Scientist: The target is a Crp/Fnr family transcriptional regulator from a Hyphomicrobiaceae bacterium: MNSNTQARFDILTYAAARHLPRITIGAGDKLFLKGETADAMYVVVSGTIEVLMFGRILERVGRGGIVGEMALIDGDARCAAALTECDTEVIAIARDTFLDMVREEPKLALAVLHVMAQRLRAATKAAASARHDCDHMEKS

The starting design is an 87-residue minibinder: MPSRLARLVEAIERKGESAVEIVKREFPEVGEALEESERTVERYRRAGRVESLRRYLTYRLDDPLERRGESAELADAIVEAIIRLLQ

Here is the predicted structure of the unmutated complex.
Amino acid sequence: MNSNTQARFDILTYAAARHLPRITIGAGDKLFLKGETADAMYVVVSGTIEVLMFGRILERVGRGGIVGEMALIDGDARCAAALTECDTEVIAIARDTFLDMVREEPKLALAVLHVMAQRLRAATKAAASARHDCDHMEKS
Amino acid sequence: MPSRLARLVEAIERKGESAVEIVKREFPEVGEALEESERTVERYRRAGRVESLRRYLTYRLDDPLERRGESAELADAIVEAIIRLLQ
Repeated sequence: MNSNTQARFDILTYAAARHLPRITIGAGDKLFLKGETADAMYVVVSGTIEVLMFGRILERVGRGGIVGEMALIDGDARCAAALTECDTEVIAIARDTFLDMVREEPKLALAVLHVMAQRLRAATKAAASARHDCDHMEKS
Repeated sequence: MPSRLARLVEAIERKGESAVEIVKREFPEVGEALEESERTVERYRRAGRVESLRRYLTYRLDDPLERRGESAELADAIVEAIIRLLQ
């Protein structure tokens, strides 16, 4: 079954080959919370992570997906929370490691940009819903 | 006049009311969050994983309760009340 209409770089296989740190998180726990200092992004090996922003679930991220990329790239505090739906294992990619990986394989950067673009659209919708604002008025 | 916490405790002791309906009535933003998280909450409830449910709800409801200006004490009480209602 094809769940993706575009070929994407396999971030998980690439990260796994580098023998990076793995973290196990129990169900219903946090990987990180909004406002925390970012020191890594993560690739999901198994389980599912809920990404929360503006009190809304933006995305549920399973095996092969990434979380925590935005704050690592721009150097700001976490803009979202990441909670585990079930027992979850992730690979941690520190900022310097990410930079080395991009130098080695530039396609990694494109894959991350694709994820960021999708999340930007989701976050824009979540912010609009939280304000209960302009879209309803203009549709009338 | 009974406090919102007292009303929630009284609702817990009643038979027949849905936890979601009670929370939606008294704490609408929390009710919306619970609806969005129904899949995850139901998974923990069915599995009897009360500690996972408590941790998840504590983190999941942090933003909605903060936006309402609720104290940490009241927030913890609301989480515990929701857990009781779901059982």

How does it sit?

Colleague: All structures and outcomes here are computed predictions, not measurements. Binder helix 3 lies along target R56, I57, R60 and E85. Helix 4 covers the target's A27–K30 loop and strand residues E50, L52 and L83. This design is our template until a variant scores above it.

Scientist: What does R60A do in the binder's helix 4?

Colleague: That arginine rests against target L52 and hydrogen-bonds to the G55 backbone. The mutation brings a large predicted loss. No reliable pose emerges, perhaps because alanine cannot reach either partner.

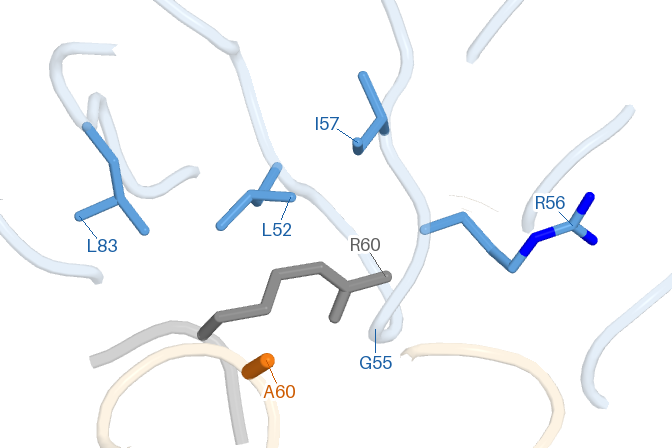
R60A near target L52 and G55, with the old side chain gray, the new one orange and target residues blue. These views use one predicted model apiece and draw its polar contacts as dashes; the discussion ignores those that don't recur across predictions.

Scientist: And R39A with Y59R?

Colleague: Binder R39, in helix 3, salt-bridges target E85 and touches target R60. Y59, in helix 4, lies against target D29, K30, L33 and L83. The pair scores far below the template, with uncertain placement. Losing either the bridge or the aromatic packing could be responsible.

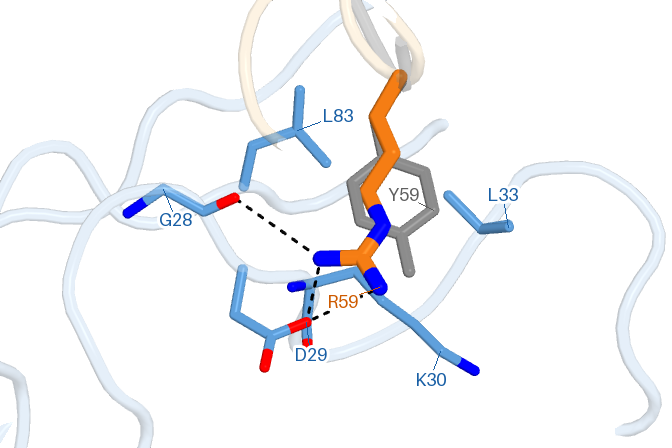
Y59R beside target D29, K30, L33 and L83.

Scientist: What about S18E?

Colleague: This binder loop serine makes no lasting target contact. Predicted binding is essentially unchanged, so the template stays. Glutamate finds no partner either.

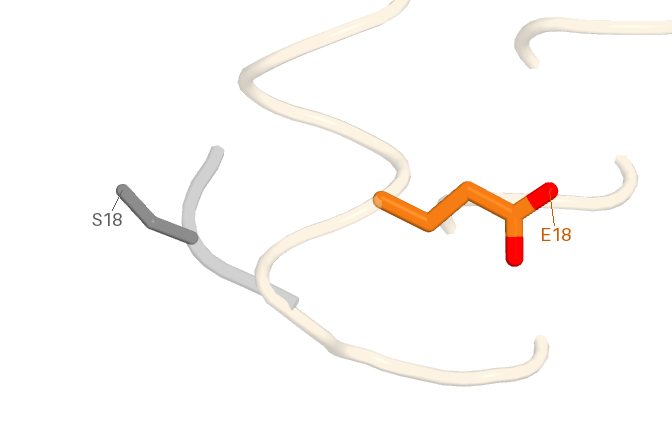
S18E, with no target residue close enough to draw.

Scientist: Suppose R55E and R60K come together?

Colleague: In helix 4, R55 touches target G28 and salt-bridges D29, while binder R60 meets target L52 and G55. This trial is predicted to weaken binding greatly, and the pose is unresolved. Glutamate may repel D29, and lysine may not reproduce arginine's contacts despite its charge, but their effects cannot be separated.

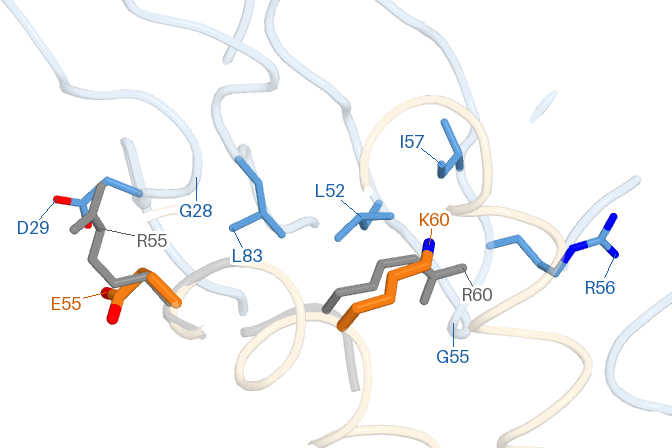
R55E and R60K near target G28, D29, L52 and G55.

Scientist: How about R49Y with R60E?

Colleague: Binder loop residue R49 pairs with target D87, and binder R60 again contacts target L52 and G55. The predicted loss is large, with no dependable placement. Both mutations remove an interacting arginine, so either could contribute.

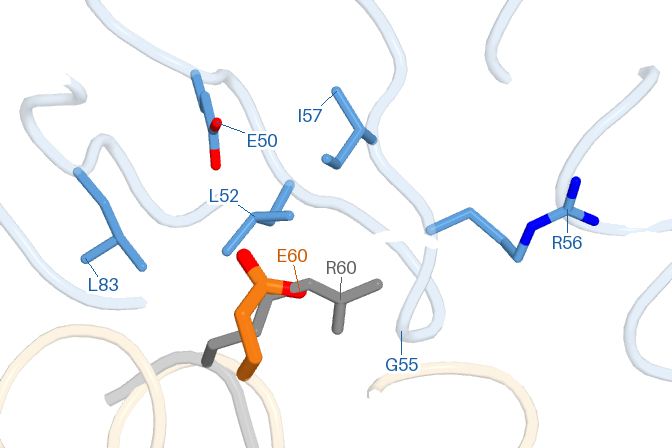
R60E near target E50, L52 and G55.

Scientist: What happens with T40E?

Colleague: This helix 3 threonine hydrogen-bonds to target E50 and touches E85. The variant scores far below the template and has no settled pose. A longer, negative side chain probably fits poorly between two target glutamates.

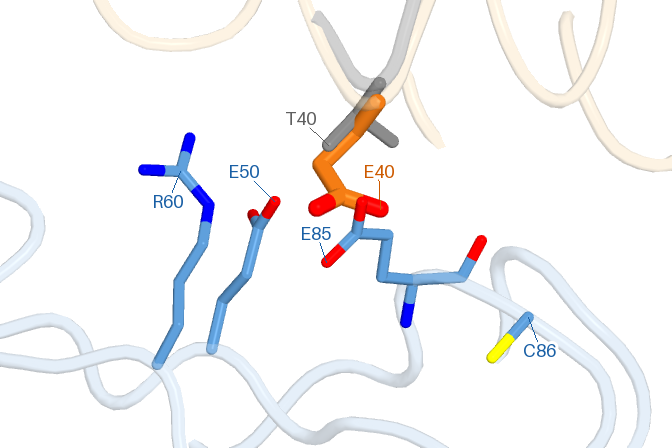
T40E beside target E50, R60 and E85.

Scientist: And E36R, in the same helix?

Colleague: E36 lies against target R56 and I57, salt-bridging the former and hydrogen-bonding to the latter's backbone. Reversing its charge gives a large predicted loss. Placement becomes uncertain, plausibly because arginine would face another arginine.

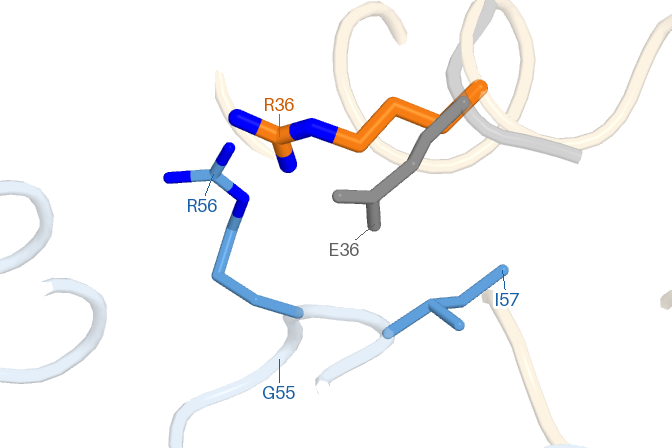
E36R beside target R56 and I57.

Scientist: What does R49Y do alone?

Colleague: It replaces the arginine paired with target D87, and is predicted to weaken binding sharply. Tyrosine holds no consistent contact, although binder T40 gains a hydrogen bond to target E85. Losing positive charge near an acidic patch may be the cause.

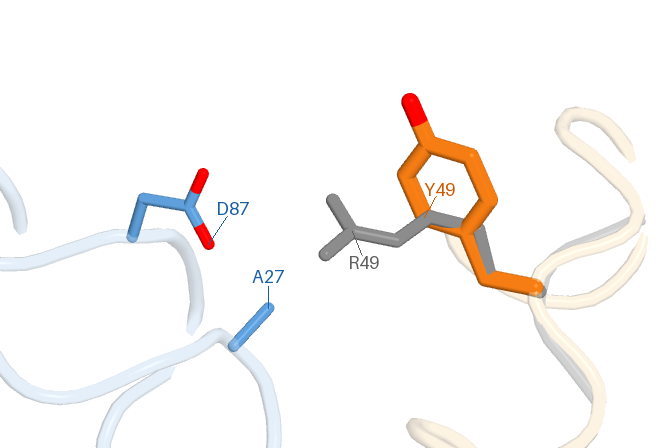
R49Y near target A27 and D87.

Scientist: How do R60Q and D63E fare?

Colleague: Both original helix 4 residues hydrogen-bond to the target's G55 backbone, and the arginine also touches L52. Together the mutations score far below the template, without a trustworthy pose. Altered side-chain reach may matter, though neither mutation is isolated.

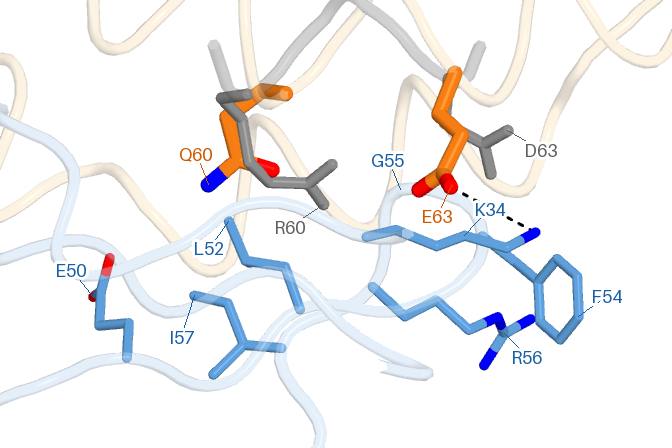
R60Q and D63E near target K34, L52 and G55.

Scientist: What about S52I?

Colleague: This helix 4 serine hydrogen-bonds to the backbone of target A27. The mutation gives a predicted gain and enters the template. Isoleucine nestles against A27, suggesting that nonpolar packing suits this spot. Binder R55 adds a hydrogen bond to the target's G28 backbone, and binder R60 reaches target L83. Binder Y44 leaves A27, and binder R49 loses its bridge to D87, so that bridge appears dispensable here.

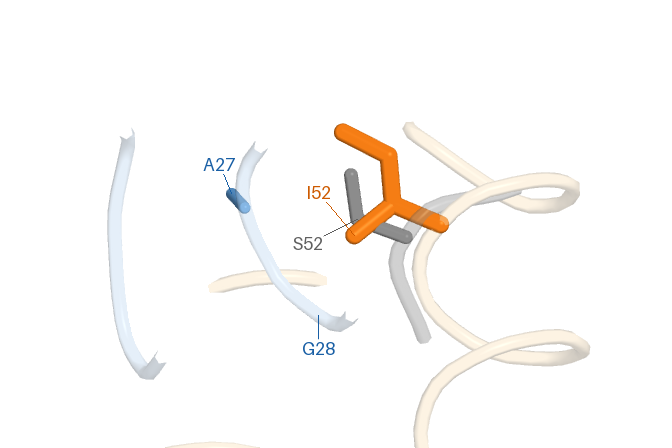
S52I beside target A27 and G28.

Scientist: And R55S on that template?

Colleague: R55 now hydrogen-bonds to the target's A27 and G28 backbones while salt-bridging D29. Serine brings a large predicted loss and leaves the pose undefined. As with glutamate earlier, the missing reach and positive charge are a likely explanation.

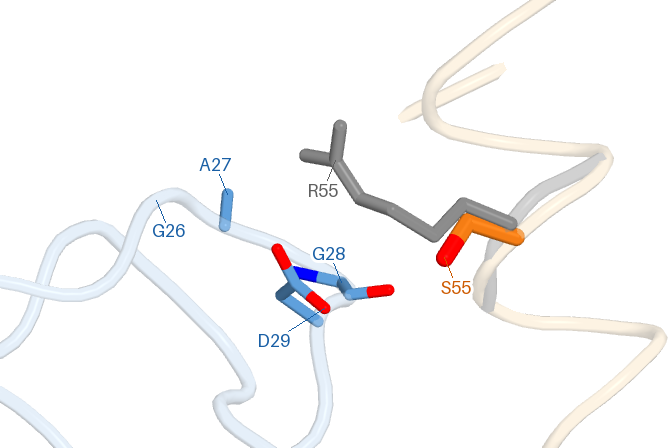
R55S near target A27, G28 and D29.

Scientist: What do R67H and R68E do?

Colleague: Both positions are in helix 4, where R67 only grazes target F54 and A130, and R68 has no regular partner. The pair scores far above the template, and both are carried forward. Neither new residue makes a persistent contact, while binder R60 leaves target L83 and binder D63 loses its hydrogen bond to target G55. The contacts don't explain the gain, and neither mutation can be credited alone.

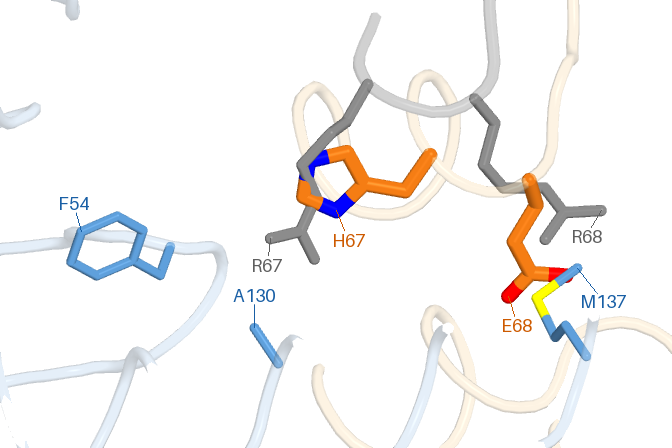
R67H and R68E with target F54, A130 and M137.

Scientist: How about E36Q with I52Y?

Colleague: Binder E36 salt-bridges target R56 and contacts I57, while I52 touches target A27. This trial scores about level with the template, so neither mutation is kept. Glutamine loses the bridge but retains the packing and the I57 backbone bond, and its own backbone bonds to target R60. Tyrosine still covers A27. Preserved packing may account for the tie, though opposing effects could cancel.

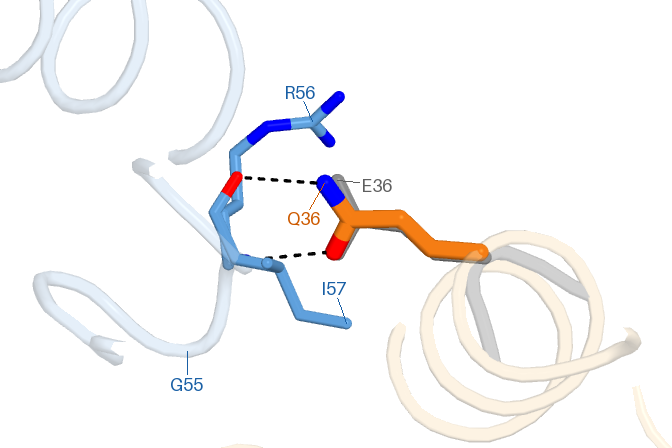
E36Q beside target R56 and I57.

Scientist: What does R43Q do?

Colleague: This helix 3 arginine leans on target E85 and salt-bridges it. The predicted loss is large. Glutamine makes no stable contact, suggesting that the charge pair matters.

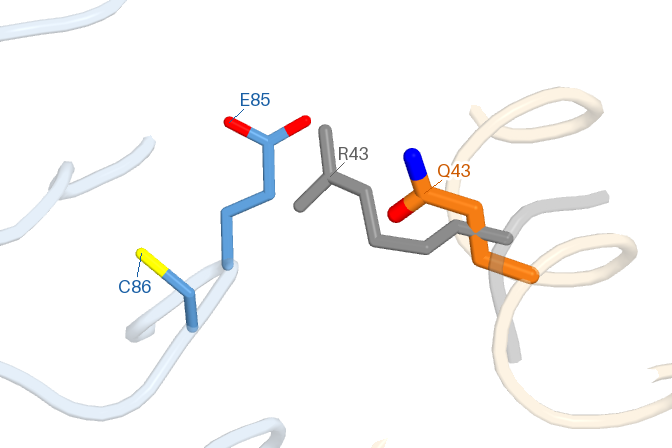
R43Q near target E85 and C86.

Scientist: And R43Y?

Colleague: It replaces the same partner of target E85, and scores far below the template, with no convincing pose. Aromatic bulk apparently cannot substitute for a long, positive side chain either.

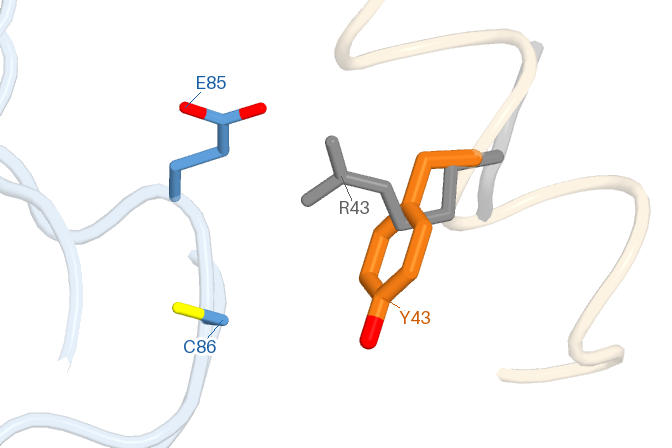
R43Y near target E85 and C86.

Scientist: What about E29W with D63H?

Colleague: Binder E29, in helix 3, sits near the similarly charged target D133, and binder D63 now salt-bridges target K34. The combination is predicted to weaken binding greatly, and its placement is unclear. Tryptophan's bulk or the loss of that bridge might outweigh any relief from repulsion.

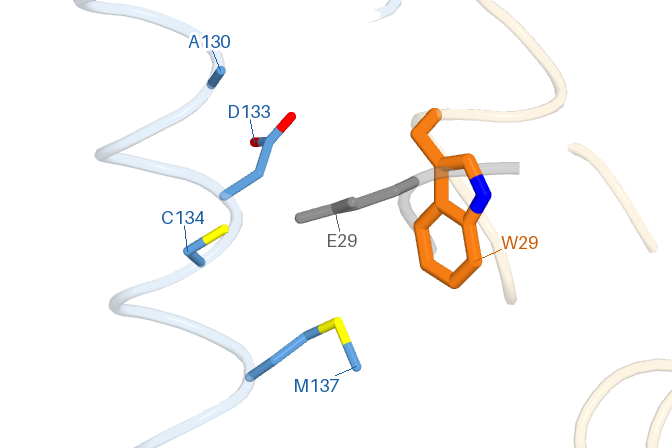
E29W near target A130, D133, C134 and M137.

Scientist: Which design comes out best overall?

Colleague: The one carrying S52I, R67H and R68E, which scores far above the start and has a confidently predicted interface: MPSRLARLVEAIERKGESAVEIVKREFPEVGEALEESERTVERYRRAGRVEILRRYLTYRLDDPLEHEGESAELADAIVEAIIRLLQ

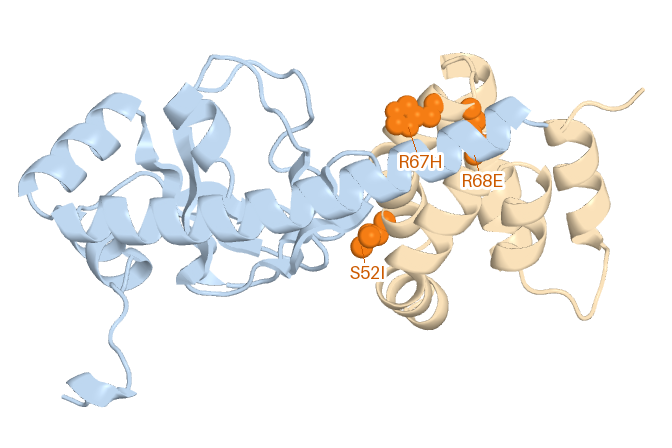
The final complex, with the target pale blue, the binder pale orange and side chains that differ from the start as orange spheres.

Scientist: So what does this target want from a binder?

Colleague: The predictions favor arginines at binder positions 43, facing target E85; 55, facing target D29 and the neighboring backbone; and 60, against target L52 and G55. Single mutations support all three. They also favor nonpolar packing at 52 against target A27, and threonine over glutamate at 40. Histidine 67 with glutamate 68 is preferred too, for unexplained reasons.

In the modelled interface, binder tyrosines 44, 56 and 59 line the target's G28 loop and nearby strands, while binder R39 and D63 supply salt bridges, though none of these is tested alone. Position 36 suits glutamate opposite target R56, with glutamine tolerated alongside I52Y. The predictions argue against arginine at 36, tyrosine at 49, an acidic residue between target E50 and E85, and shortening or neutralizing the three central arginines.